Interviewer: The target is a Sphingomonas PqqD family protein: MAEAEPLDAVALAVWGAALADSTLVTQSSGVIGAEVDGETVLIGVDTGRYYGFDPVGSAIWLAIATPIRVDALCAKMIAHFAGDARAITLETRTFVARLLSRGLARTAD

The starting nanobody, numbered sequentially, is: QVQLVESGGGLVQPGRSLRLSCAASGYISPFDEMAWYRQAPGKQRELVASIILFDFAEYADSVKGRFTISRDNGKNTVYLQMNSLKPEDTAVYYCNVNNRRYWGQGTQVTVSS

Co-folded model of the target and the binder:
Amino acid sequence: MAEAEPLDAVALAVWGAALADSTLVTQSSGVIGAEVDGETVLIGVDTGRYYGFDPVGSAIWLAIATPIRVDALCAKMIAHFAGDARAITLETRTFVARLLSRGLARTAD
Amino acid sequence: QVQLVESGGGLVQPGRSLRLSCAASGYISPFDEMAWYRQAPGKQRELVASIILFDFAEYADSVKGRFTISRDNGKNTVYLQMNSLKPEDTAVYYCNVNNRRYWGQGTQVTVSS
């Protein structure tokens, strides 16, 4: 009977952490994107929703242009960005979970 | 516990701009999602824009290209820059943290000649 928490940032982080290392993730086909000055702008073709990312989110987005394992993606981000490897891994996995939740990315097996 | 205080609403003419601010008190993590919703009279509250980690922003179709959400993590503050305002943007705007868990009191935006 605990207080049920609504879905929140902790839930996204848990979903990201639960992705198997071997899961392939890639951009969905129903997304139109452009990059301007290191930032990404996307439109979901079916929904018409508009999305944006800063340069870090853009780097992740570009790295999944073709299918990539979750662990390989995190290794790329650790190699590319300065900072704590565990924090970069958690952030990358959480960002991927957000992309999956919005249908901007998909898994490929 | 998080308290949210919105500011920046008002009455403006069509085509003008407003900038809404929402200051959060209490703990806000880098993973917390912050958002703006709005509710016009007789309508359901709708998402306007949200922002999370890496400035991953999402916008409702109706505000595309006109509104920009941004976040200052150092000040626990989220902003909504509203450009090219239309009468259809008239609503009470609510700040939200974590998928409808925490709400501010709302700030009225009225766009009228």

How does it sit?

Designer: Structures and outcomes here are computed, not measured. CDR2 pairs backbone to backbone with target Tyr50, Gly52 and Asp54. Binder Phe54 and Phe56 nestle against largely hydrophobic surfaces, while Glu33 and Glu58 meet target arginines.

Interviewer: What do D32R in CDR1 and F54S in CDR2 do to engagement?

Designer: Probably weaken it greatly; no reliable pose emerges. Binder Asp32 only grazes the target, but Phe54 covers target Val56, Ile60 and Phe95. Small, polar serine plausibly leaves that patch bare.

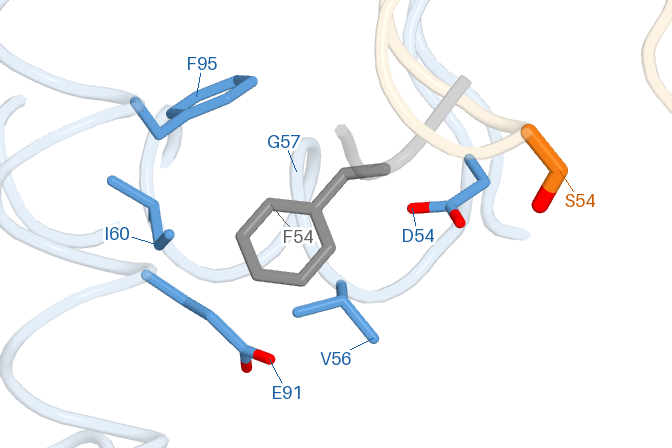
F54S overlaid on the earlier pose near target Val56, Ile60 and Phe95, with the old side chain gray, the new orange and target residues blue. In every panel, a dashed line is a polar contact in that particular model; a bond that most other predictions lack is treated as absent in the text.

Interviewer: Does F56V, with N99D in CDR3, make association less stable?

Designer: Yes, far less in the prediction, with no dependable pose. Binder Asn99 is peripheral, whereas Phe56 spans target Tyr51, Phe53, Phe95 and Leu104, probably beyond valine's reach.

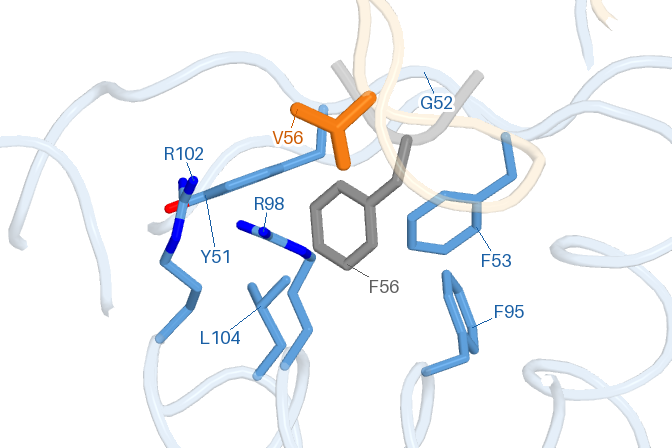
F56V near target Tyr51, Phe53 and Phe95.

Interviewer: Would Y59H with N99D outcompete the starting design?

Designer: Plausibly yes, so it becomes the working design. His59 keeps the backbone bond to target Tyr50, Asp99 brushes target Asp8, and framework Asp61 reaches target Gly48. These contacts hardly explain the gain, but N99D's presence points to F56V as the previous mutant's problem.

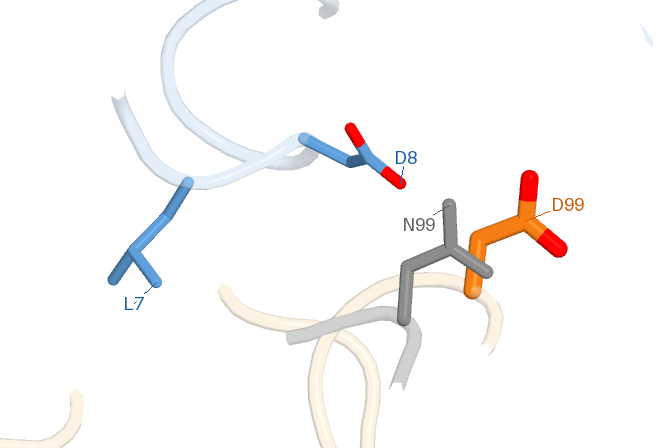
N99D near target Leu7 and Asp8.

Interviewer: What do you predict for S50T with E58Y, both in CDR2?

Designer: Probably much weaker engagement, without a credible pose. Binder Ser50 scarcely reaches the target, but Glu58 forms salt bridges with target Arg49 and Arg102, which neutral tyrosine cannot replace.

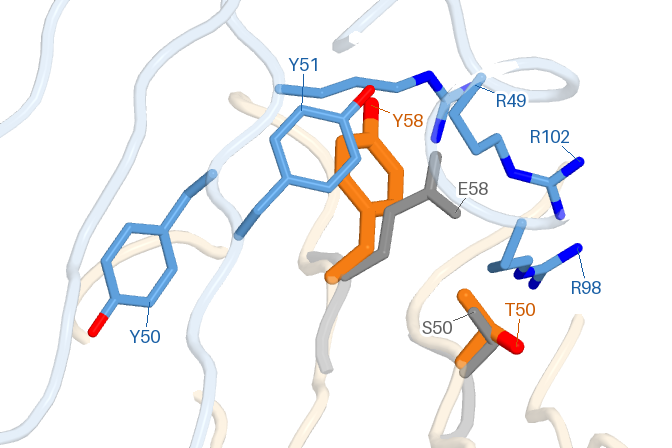
E58Y and S50T overlaid on the earlier pose near target Arg49, Arg98 and Arg102.

Interviewer: Do F54Y and A57T destabilize the association?

Designer: No, it is predicted to become more stable, and both carry forward. Tyr54 retains the ring's packing and adds a hydrogen bond to target Glu91. Thr57 adds one to target Gly52's backbone. Either could be responsible.

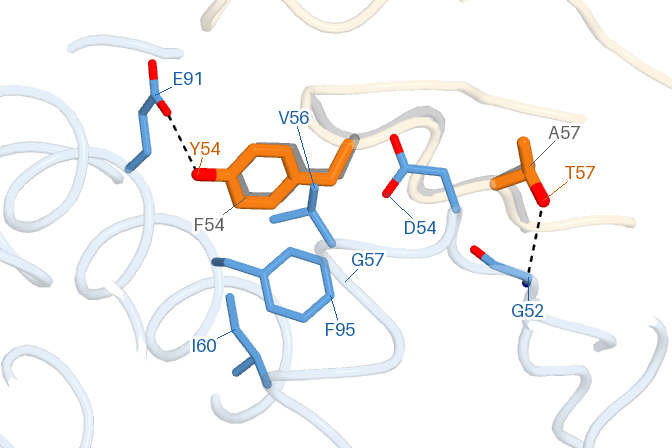
F54Y and A57T near target Gly52, Glu91 and Phe95.

Interviewer: Would P30R in CDR1 with I52A in CDR2 beat the working design?

Designer: Plausibly yes, and both stay. Binder Pro30 has no lasting contact, whereas Arg30 forms a salt bridge with target Glu91. Ala52 still touches target Arg98, and binder Phe56 gains target Tyr51 and Arg102, perhaps because the smaller neighbor lets it settle.

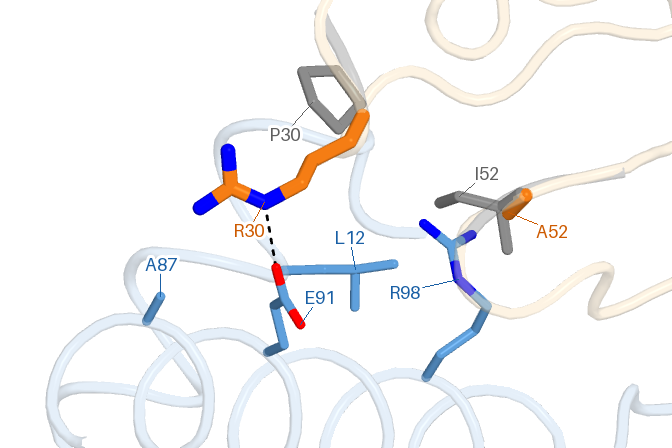
I52A and P30R near target Glu91 and Arg98.

Interviewer: How would F56Y with E58D affect engagement?

Designer: Probably weaken it sharply. Tyr56 keeps most ring contacts and Asp58 still pairs with target Arg49, but both lose target Arg102. The shorter acid may fall short, and a hydroxyl may suit the greasy pocket poorly.

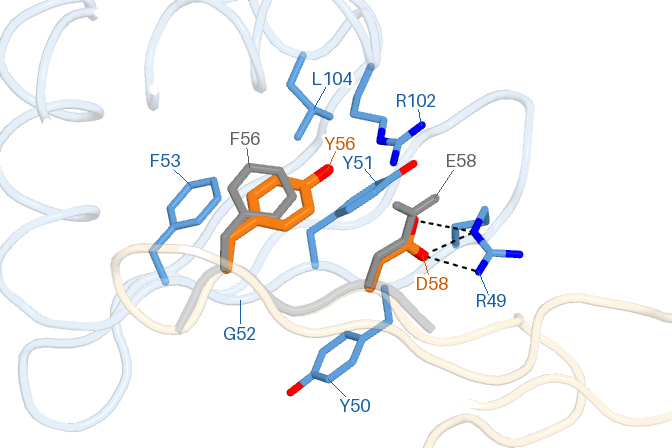
F56Y and E58D near target Arg49, Tyr51 and Arg102.

Interviewer: Do D32A and Y54R make association less stable?

Designer: Yes, in the model. Ala32 grazes target Ala9, as aspartate does. Arg54 gains salt bridges with target Asp54 and Glu91 but loses target Gly57 and Ile60, suggesting charge pairing cannot replace the ring's packing.

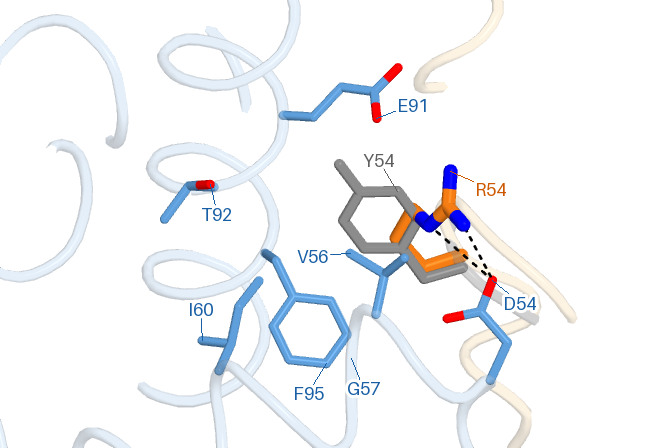
Y54R near target Asp54, Ile60 and Glu91.

Interviewer: Would E58F with H59W outcompete the working design?

Designer: No, it would plausibly lose. Phe58 still rests on target Arg49 and Tyr51, and Trp59 adds contact with that tyrosine. But both of Glu58's salt bridges vanish, as does binder Thr57's extra hydrogen bond, probably outweighing the added packing.

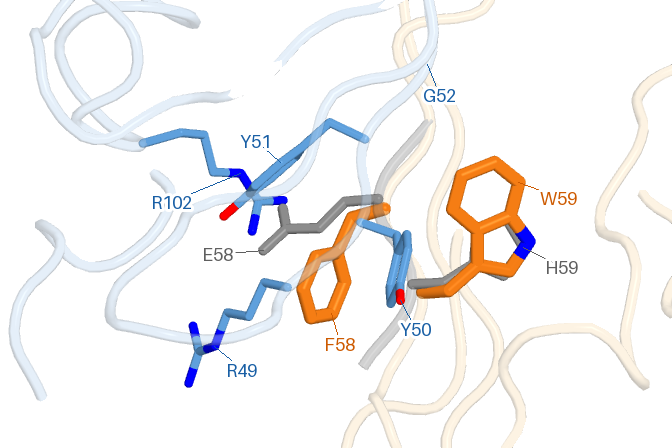
E58F and H59W near target Arg49, Tyr51 and Arg102.

Interviewer: What follows from L53A with H59Y, both in CDR2?

Designer: Probably far weaker engagement. Restored Tyr59 contacts target Tyr50 as histidine does. Ala53 loses leucine's contact with target Glu91, and binder Phe31 slips off target Leu90 and Thr94. Leucine may brace CDR1 against that helix.

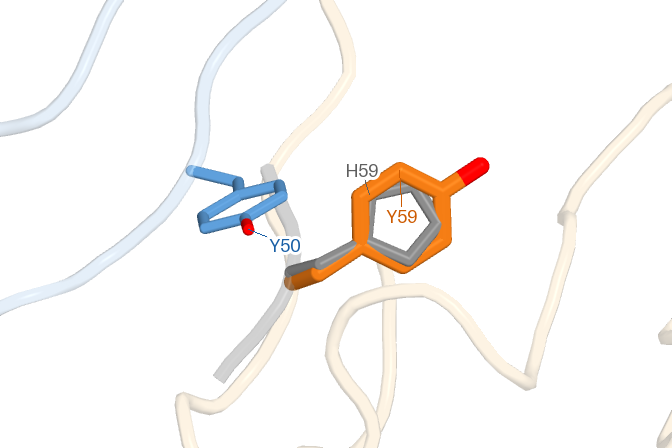
H59Y beside target Tyr50.

Interviewer: Do D55E and H59M reduce stability?

Designer: No, predicted stability is about the same, so neither is kept. Glu55 touches target Asp54, but the like charges remain close, now including target Glu39. Met59 preserves the backbone bond to target Tyr50, which needs no particular side chain.

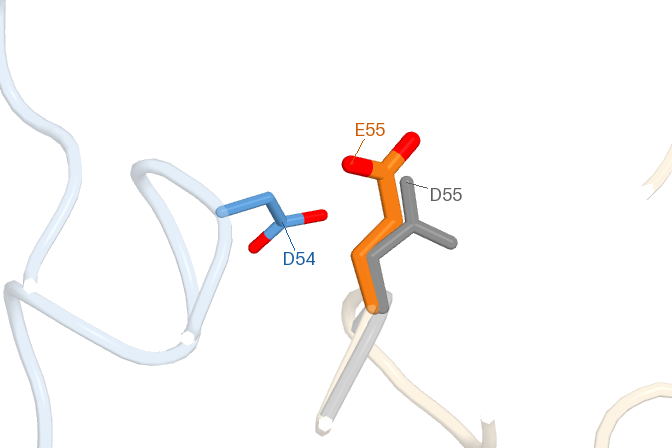
D55E beside target Asp54.

Interviewer: Would L53Y with D55E win against the working design?

Designer: No, it would plausibly lose badly. Glu55 again touches target Asp54. Tyr53 only skims target Glu91 and Phe95, and binder Phe31 and Phe56 both shed contacts. Since D55E appears tolerated in the previous mutant, the bulky tyrosine is the likelier cause.

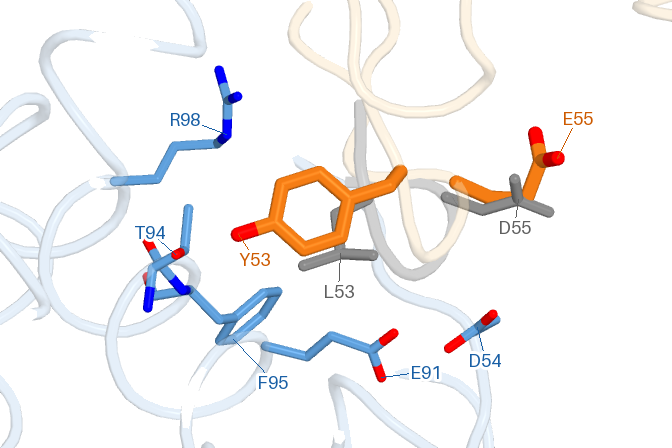
L53Y and D55E near target Asp54, Glu91 and Phe95.

Interviewer: What is your forecast for F56M with T57I?

Designer: Probably much weaker engagement. Met56 loses target Arg102 and Leu104, suggesting a flexible chain fills this pocket less well than a ring. Ile57 keeps the backbone pairing with target Gly52 but lacks threonine's hydrogen-bonding hydroxyl.

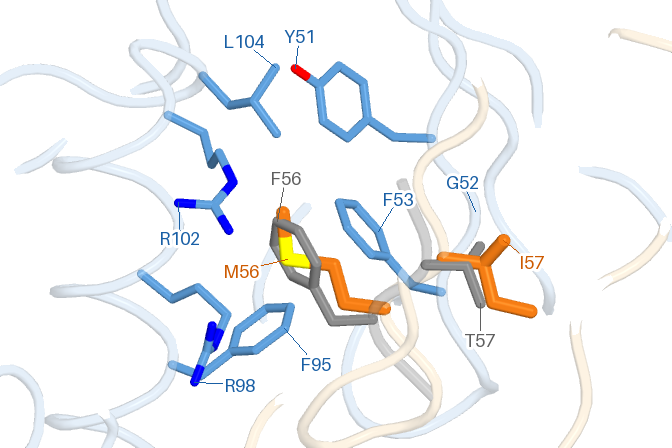
F56M and T57I near target Gly52, Arg102 and Leu104.

Interviewer: Do L53V and F56H make association less stable?

Designer: Yes, much less in the prediction, leaving no trustworthy pose. Valine shortens the side chain resting on target Glu91, while histidine offers a smaller, polar ring to the pocket around target Phe95. Both could contribute.

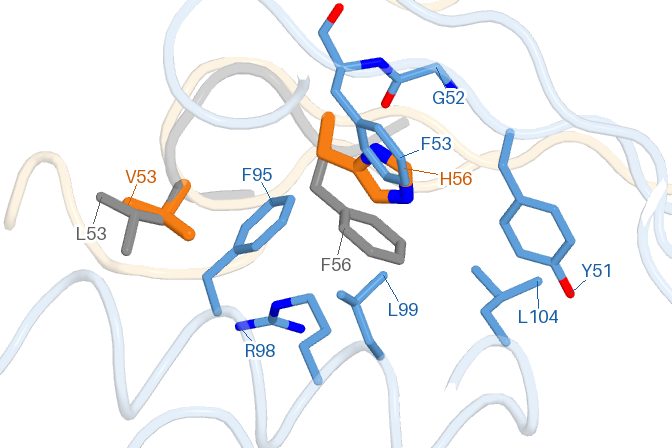
F56H and L53V overlaid on the earlier pose near target Phe53, Phe95 and Leu104.

Interviewer: Would E33Q in CDR1 with D55Y outcompete the working design?

Designer: No, plausibly it would lose. Tyr55 removes a like charge and rests on target Asp54, but Gln33 trades salt bridges with target Arg98 and Arg102 for hydrogen bonds. That lost attraction may outweigh any relief.

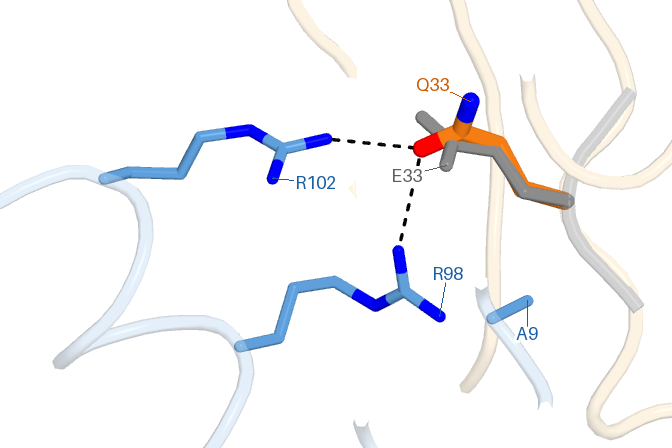
E33Q near target Arg98 and Arg102.

Interviewer: How does engagement respond to F31L with D99S?

Designer: Probably little change, so neither carries forward. Leu31 keeps target Leu90 and Thr94 while losing Glu91, and Ser99 touches target Asp8 as aspartate does. Neither the ring nor the charge seems essential.

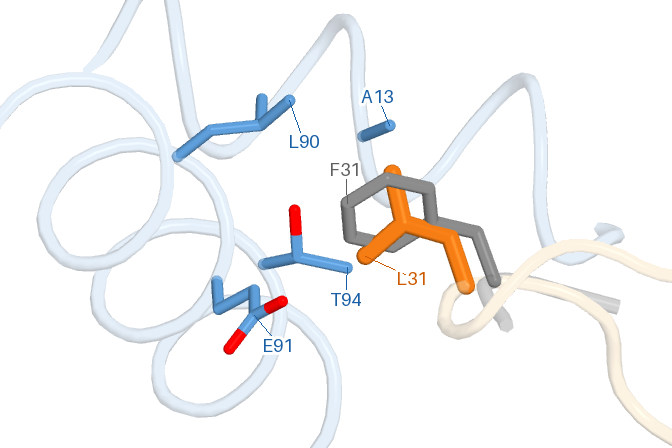
F31L near target Leu90, Glu91 and Thr94.

Interviewer: Which design is best overall?

Designer: The one carrying P30R, I52A, F54Y, A57T, Y59H and N99D. Its interface is confidently modelled, and its predicted binding is far better than the start's.

Its sequence is: QVQLVESGGGLVQPGRSLRLSCAASGYISRFDEMAWYRQAPGKQRELVASIALYDFTEHADSVKGRFTISRDNGKNTVYLQMNSLKPEDTAVYYCNVNDRRYWGQGTQVTVSS

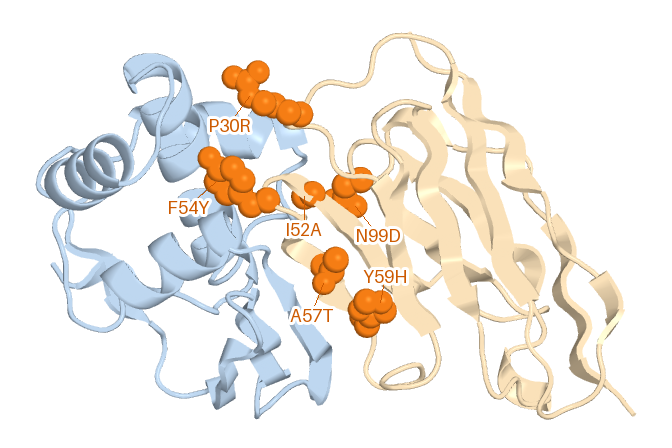
The final complex, target pale blue and binder pale orange, with changed side chains as orange spheres.

Interviewer: What does this target want from a binder?

Designer: The predictions favor CDR2 paired along the target's edge from Tyr50 to Asp54, anchored by two binder rings: tyrosine or phenylalanine at 54, and phenylalanine at 56. They favor glutamates at binder positions 33 and 58 facing the target's arginines, leucine at 53, and a hydrophobic residue at 31. Binder Arg30, Ala52, Thr57 and His59 belong to improved mutants, though none is isolated from its partner swap.

Binder positions 59 and 99 seem more forgiving. The predictions argue against losing the ring at 54, replacing Phe56, resizing Leu53, neutralizing either glutamate or shortening Glu58.